Side-chain replacements in a nanobody against a DUF4258 protein

The target is a DUF4258 domain-containing protein from Alcaligenaceae: MSDATMLRIIRQLAQDSCNVFVTSHAKKRMKQRRITLMQVLSCLRRGAIAERAHQDINGDWKCTMLYRWAGDEVSVAAALHRDNDGEWIAVVTVF

Our starting nanobody, numbered sequentially along its chain, is: QGQLVESGGGLVQPGGSLRLSCADAGDTFINSRLAWYRQAPGKERELVARINDFGAPKYADFVKGRFTISRDNAKSTLYLQMNSLKPEDTAMYYCARFVYSDGFSEYWGQGTRVTVSA

The predicted pose of the binder on its target:
């Protein structure tokens, strides 16, 4: 999957927050870095790929997205999953 | 089968209501994506409703506002309130838990039977 294709899919899915799942690790990181859910969603909706799309050993597509706004910076490591009810995004970590 | 236990199924008349519960005895419930699925005899399993870790729900089109999914993280319990039940809602209902750690993992209950008949 190309970076452009993955970016389009992530942006489409993230328009509906029900397609997003924030892992326990990502939640811990958000508290540590004072990153809000809205900043994470904005990164998924409006950010750019900072680390190229790749498949992990389980076949799941992963990338890192970056969103810069008003001097602030949020990076989101995301994984895509496809199941019987469609595709959804796991927020693996933030930084 | 010891991690997810559904209850609340039964026999009900058309137009009736049931509340399904799914108890999770000891895992990452509050950091998981949860769902109700159903399977009628001779049919494929289908999504009924899902709810993500921060409470955003999604419903299958056939639900049409009749069912409400909710979660109580303090009790580690997933609910499905089913109103205006129809004969076509007759199925085995399963709860499912989805998590991500070193990859995506899924876990399923054994199901609770719902029968809607006159």
């Amino acid at each position: 999957m190309s970076d452009a294709t993955m970016l389009r899919i992530i942006r489409q899915l993230a328009q509906d927050s029900c397609n997003v799942f924030v892992t326990s690790h990502a939640k811990k990181r958000m508290k540590q870095r004072r990153i809000t859910l809205m900043q994470v969603l904005s990164c998924l909706r409006r950010g750019a790929i900072a680390e190229r799309a790749h498949q992990d050993i389980n076949g799941d597509w992963k990338c890192t997205m970056l969103y810069r706004w008003a001097g602030d910076e949020v990076s989101v490591a995301a994984a895509l999953h496809r199941d019987n009810d469609g595709e959804w995004i796991a927020v693996v970590t933030v930084f | 089968q010891g991690q997810l236990v559904e209850s609340g199924g039964g026999l009900v008349q058309p137009g009736g209501s049931l509340r399904l519960s799914c108890a999770d005895a000891g895992d990452t419930f509050i950091n998981s994506r949860l769902a109700w699925y159903r399977q009628a005899p001779g049919k494929e399993r289908e999504l009924v409703a899902r709810i993500n870790d921060f409470g955003a729900p999604k419903y299958a089109d056939f639900v049409k506002g009749r069912f409400t999914i909710s979660r109580d993280n303090a009790k580690s319990t997933l609910y499905l309130q089913m109103n205006s039940l129809k004969p076509e809602d007759t199925a085995m209902y399963y709860c499912a838990r989805f998590v991500y750690s070193d990859g995506f993992s899924e876990y399923w209950g054994q199901g609770t039977r719902v029968t809607v008949s006159a």

All the structures here are predictions, and every outcome is computed from their interfaces rather than measured.

We begin with F98I in CDR3, and predicted binding is essentially unchanged. Phenylalanine and isoleucine both rest against target W88, so this contact does not seem to need an aromatic ring. The starting design remains the reference, our best design so far.

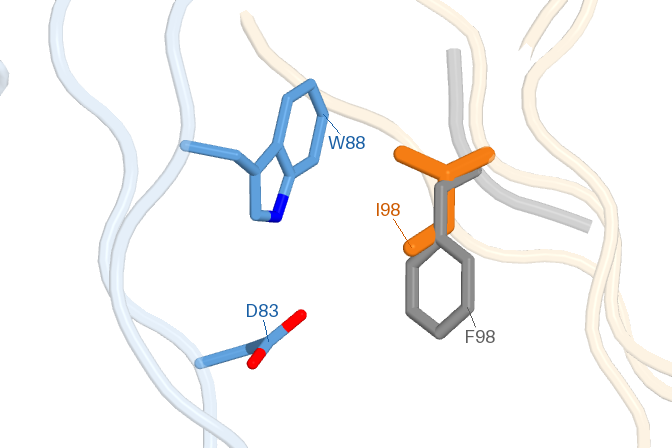
F98I beside target D83 and W88, with the old side chain gray, the new one orange and target residues blue. Only one of the repeated predictions is pictured each time, with dashes for its possible hydrogen bonds; the text counts only contacts that most of the models share.

Round two, S101D+F104Y in CDR3, is predicted to be advantageous. S101 has no lasting contact, whereas aspartate, a good hydrogen-bond acceptor, bonds to the side chain and backbone of target S24. Y104 keeps target H81 and W88 from the broader patch that phenylalanine covers. We cannot divide the credit, and both replacements enter the reference.

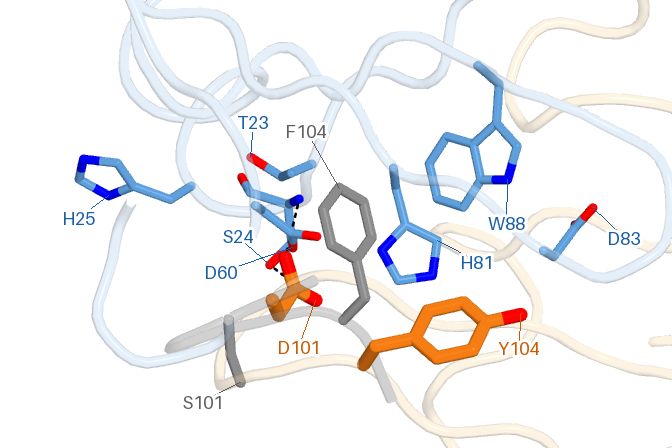
S101D+F104Y with target residues including S24, H81 and W88.

With R50M+F54M+K58I in CDR2, predicted binding is much weaker. The F54 ring lies against target S17, V20, V22 and L37, while methionine reaches only V20 and L37. M50 loses arginine's faint contacts, and I58 still meets target C18. A flexible chain may fill the ring's space poorly, though any of the three could contribute. We keep the reference.

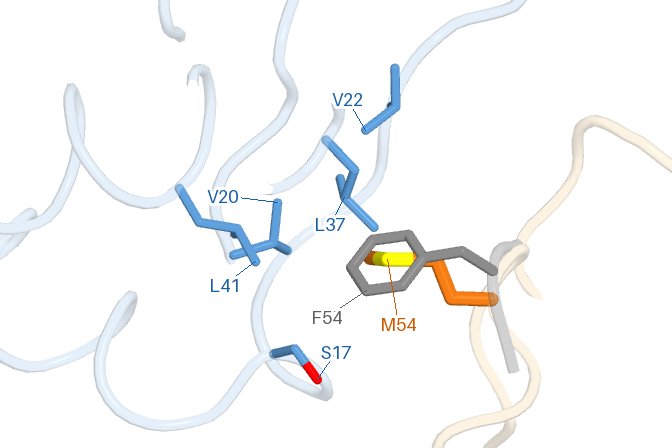
F54M among target S17, V20, V22 and L37.

Round four, N31W+S32L+D53Y, is predicted to destabilize the complex severely. In the reference, binder N31 touches target S24, S32 grazes target F21, and D53 makes a salt bridge to target K27 and a hydrogen bond to the target's V22 backbone. The variant cannot be placed reliably, so added bulk and lost charge are only plausible causes. We discard it.

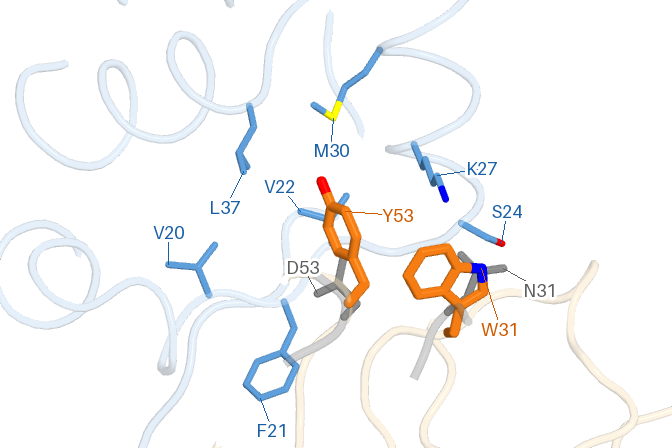
N31W+D53Y with target F21, V22, S24 and K27.

Next, D53M+Y104H underperforms badly in silico and is dropped. Methionine removes the charge facing target K27, and histidine puts a smaller, more polar ring where tyrosine meets target H81 and W88. Again the binding arrangement is uncertain, leaving no new contacts to interpret.

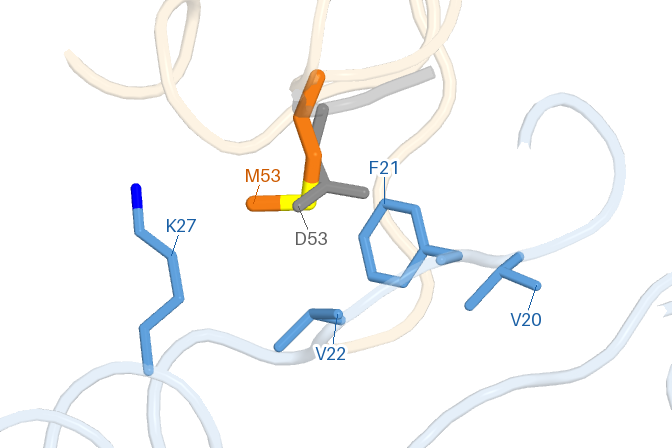
D53M with target V20, F21, V22 and K27.

In round six, T28D+R33L in CDR1 makes predicted binding stronger. Position 28 has no steady contact either way. Leucine gives up arginine's salt bridge to target D83 but stays against target F21 and W88, aromatic residues that may prefer an uncharged neighbor. Binder R50 also gains contacts with target W88 and the C18 backbone. We carry both replacements forward.

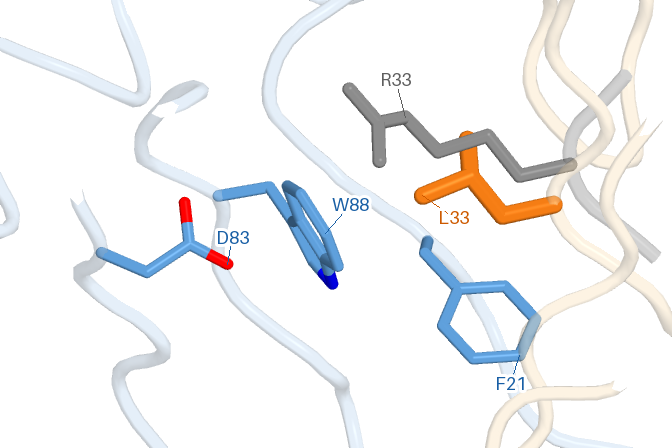
R33L beside target F21, D83 and W88.

L33N+Y100Q is predicted to be very damaging. Asparagine keeps target F21 but loses W88. Y100 hydrogen-bonds to target K62 and covers A79, A90 and V92; glutamine retains only A90 of these and picks up target F21 and T23. Polar amides are probably poor substitutes on such hydrophobic surfaces, and the reference stands.

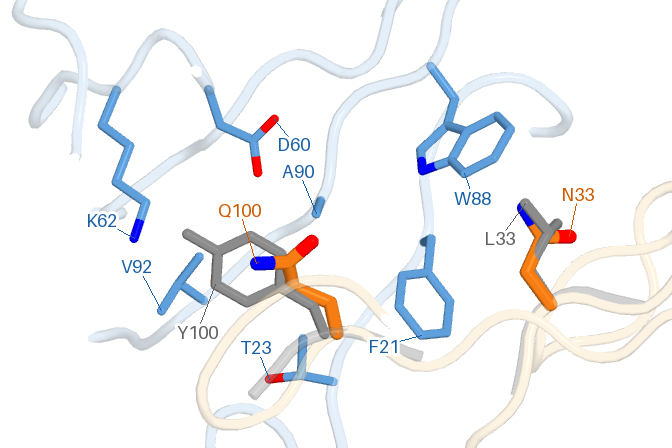
L33N+Y100Q with target F21, K62, W88, A90 and V92.

Round eight brings D53N+F54Y+S105R, and predicted binding is weaker. Asparagine preserves the bond to the target's V22 backbone but, being neutral, cannot form the salt bridge to target K27. The ring at 54 trades target S17 for V22, and position 105 makes no lasting contact. The missing charge is a reasonable suspect. None of the three is retained.

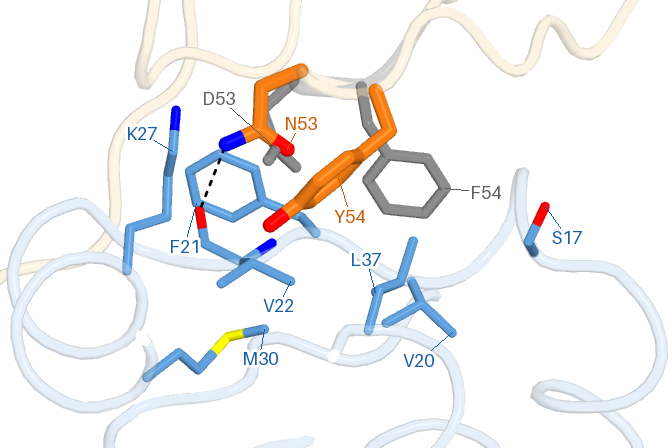
D53N+F54Y near target S17, V22, K27 and L37.

A56F, alone in CDR2, underperforms in silico and is set aside. Alanine sits against target C18, and phenylalanine reaches target S17 as well. Meanwhile, binder R50 loses its bond to the target's C18 backbone, and binder N31 its bond to target S24. The larger ring may gain its contact by displacing others.

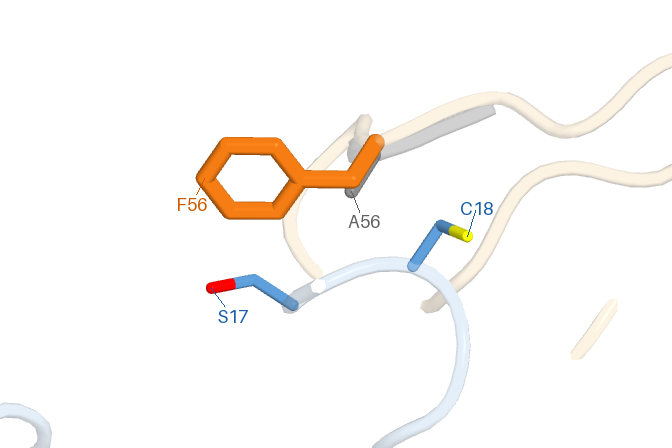
A56F beside target S17 and C18.

Round ten, R50M+V99I, is predicted to destabilize the complex. Arginine hydrogen-bonds to target N19 and the C18 backbone while leaning on target W88; methionine merely touches C18. Position 99 grazes target F21 either way. The lost arginine contacts seem the likelier cause, and we stay with the reference.

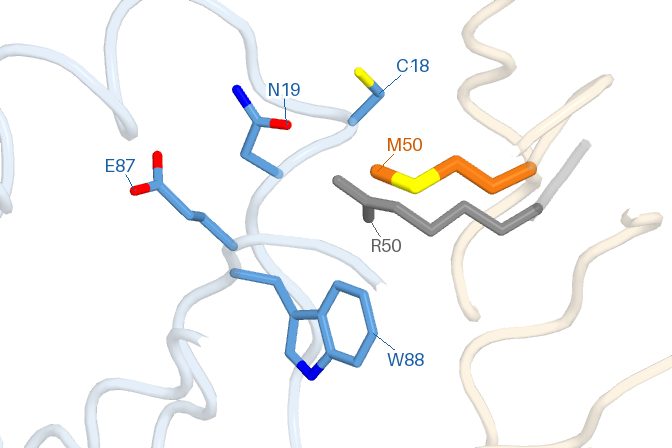
R50M with target C18, N19, E87 and W88.

Predicted binding is also weaker with N31P+D102T. In CDR1, N31 hydrogen-bonds to target S24 and K27, whereas proline, with no polar side-chain group, only lies against them. Position 102 has faint contacts before and after. Binder R50 and Y104 also lose bonds to the target backbone, which suggests a wider disturbance. Neither replacement is kept.

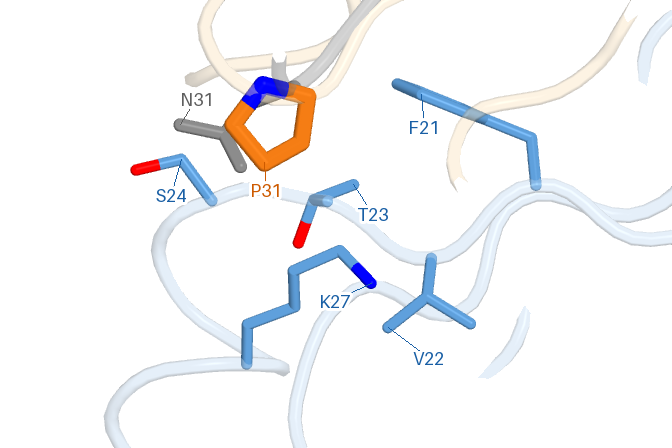
N31P near target T23, S24 and K27.

In round twelve, F98M is predicted to be tolerated, with no clear gain. Methionine loses the contact with target W88 and just brushes F21, while binder Y104 loses its bonds to the target backbone. The contacts do not explain why this costs so little. The reference keeps F98.

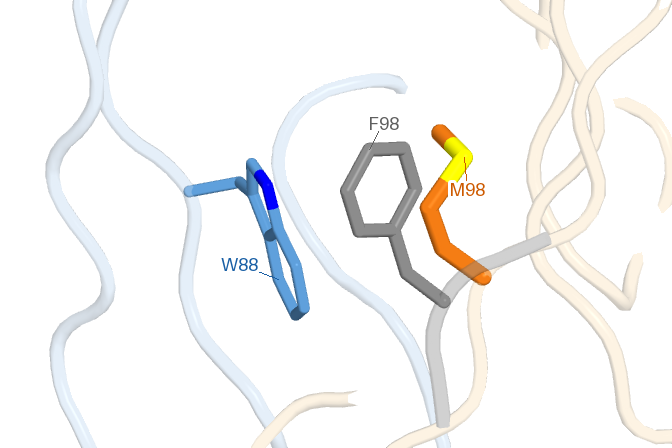
F98M beside target W88.

N31Q is predicted to be damaging, so we leave it behind. Glutamine carries the same amide one carbon farther out, and although it still touches target S24, the hydrogen bonds to target S24 and K27 disappear. The extra length presumably misplaces the amide.

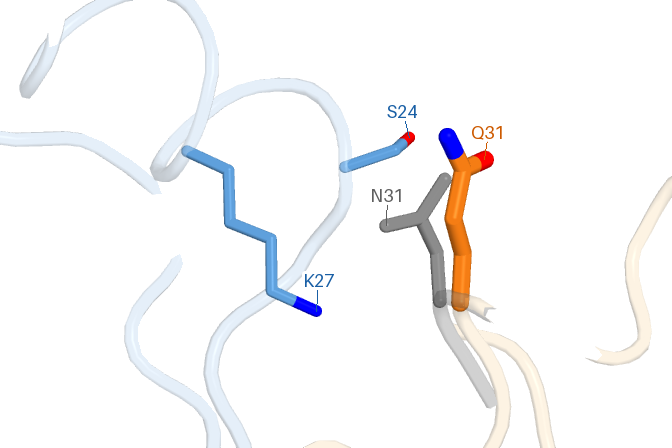
N31Q with target S24 and K27.

Round fourteen returns to F98I, which now outperforms the reference in silico and is adopted. Either side chain contacts target W88, but binder R45 gains a salt bridge to target D85, and binder Y100 settles against target K62. This replacement is neutral in the starting design, so its value seems to depend on its surroundings, perhaps on binder L33 and Y104, which also meet target W88.

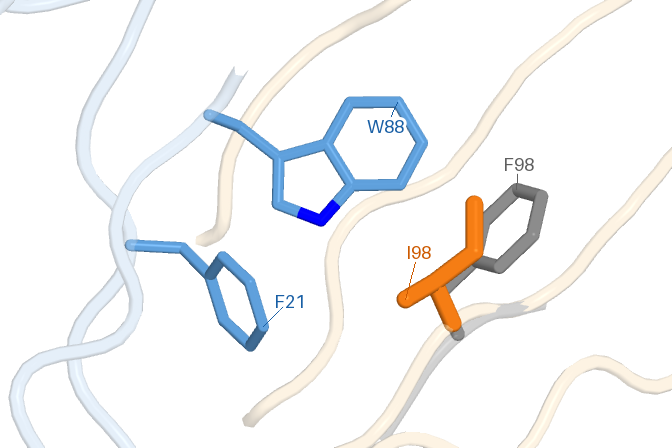
F98I with target F21 and W88.

F54Y+K58Y gives weaker predicted binding. At 54, the added hydroxyl comes with a shift from target S17 toward V22 and K27, while the contact with target L37 persists. Y58 stays on target C18 but loses lysine's hydrogen bond to target N19. Either change could be responsible, and both are dropped.

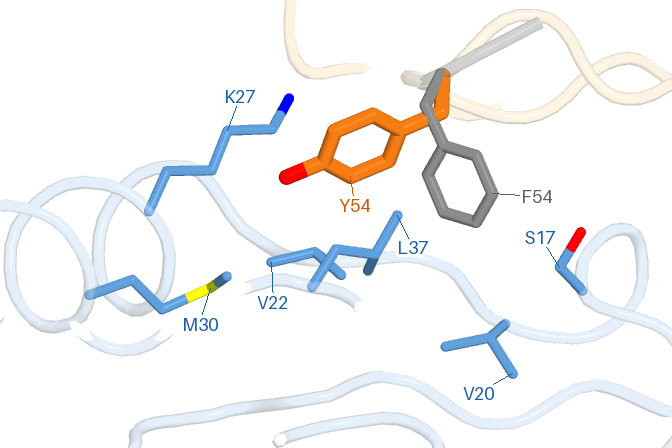
F54Y among target S17, V22, K27 and L37.

Round sixteen, D53E+E106M, underperforms in silico. Glutamate keeps both the salt bridge to target K27 and the bond to the target's V22 backbone, and M106 removes a negative charge near target D83 and D85. Those contacts do not explain the decline, though binder I30 and F54 lose contacts with target K27 and S17 respectively, so the longer acid may shift its neighbors. The reference holds.

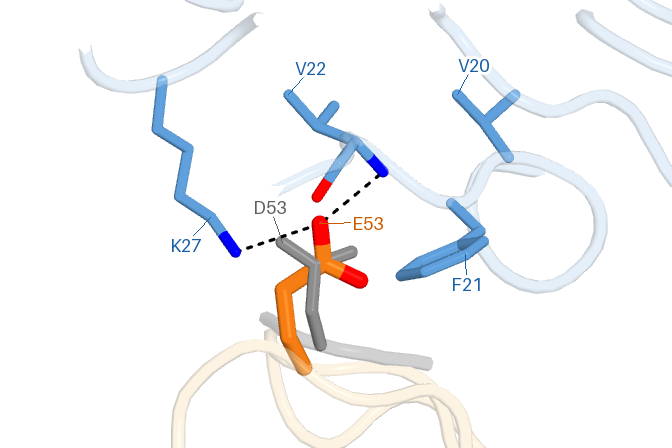
D53E beside target F21, V22 and K27.

I30S+N31G+S105R is predicted to stabilize the complex, and becomes the reference. The hydrogen bonds from the I30 backbone to target K27, and from N31 to target S24 and K27, give way to glancing contacts. R105 has no steady partner. Binder D53 regains close packing against target K27, possibly because smaller CDR1 residues leave room, but the contacts offer no firm explanation.

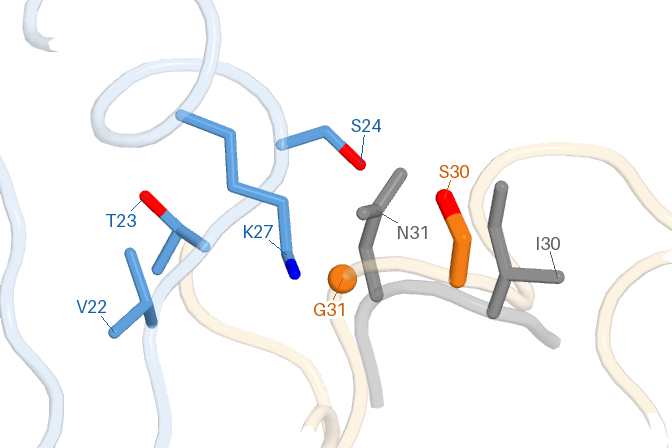
I30S+N31G near target V22, T23, S24 and K27.

In round eighteen, D53S+G103A+Y104F is predicted to be damaging. Serine still bonds to the target's V22 backbone but loses the salt bridge to target K27. A103 meets target N58, which glycine only grazes. F104 covers the same surface as tyrosine, but without the hydroxyl it lacks the bonds to the backbone of target A79 and A90. Either polar loss could matter, and we keep the reference.

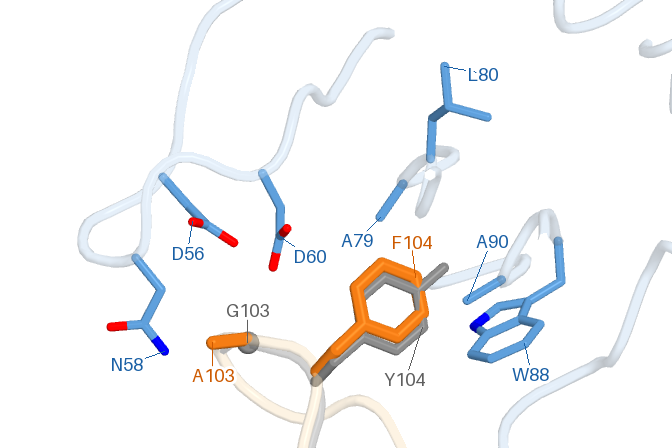
G103A+Y104F with target N58, A79, W88 and A90.

The best design overall carries T28D+I30S+N31G+R33L+F98I+S101D+F104Y+S105R, and its predicted binding is much stronger than that of the starting nanobody: QGQLVESGGGLVQPGGSLRLSCADAGDDFSGSLLAWYRQAPGKERELVARINDFGAPKYADFVKGRFTISRDNAKSTLYLQMNSLKPEDTAMYYCARIVYDDGYREYWGQGTRVTVSA

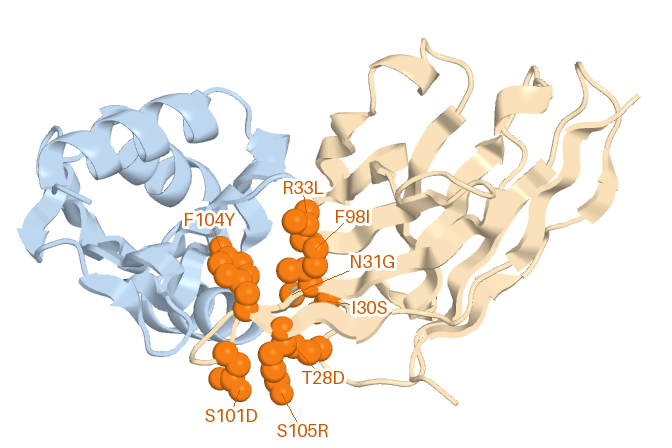
The final complex, with the target pale blue, the binder pale orange and side chains that differ from the start as orange spheres.

So what does this target want from a binder? The predictions favor hydrophobic cover for target F21 and W88, with binder L33 touching both and I98 touching W88. In CDR3 they favor two tyrosines: Y100 over target K62, A79, A90 and V92, and Y104, which combines broad packing with hydrogen bonds to the target backbone.

In CDR2, they favor a short acid at 53 for target K27 and the V22 backbone; every variant that replaces it fares worse, although each carries other replacements too. They also favor arginine at 50 for bonds to target C18 and N19, phenylalanine at 54 against target L37, and a small residue at 56 and lysine at 58 beside target C18. Binder N52, never varied, adds bonds to the backbone of target S17 and V20.

The clearest things to avoid, each predicted to be damaging alone, are phenylalanine at binder position 56 and glutamine at 31, where the best design has glycine. On the evidence of combined replacements, the predictions also discourage polar amides at 33 and 100, and giving up R50, D53 or F54.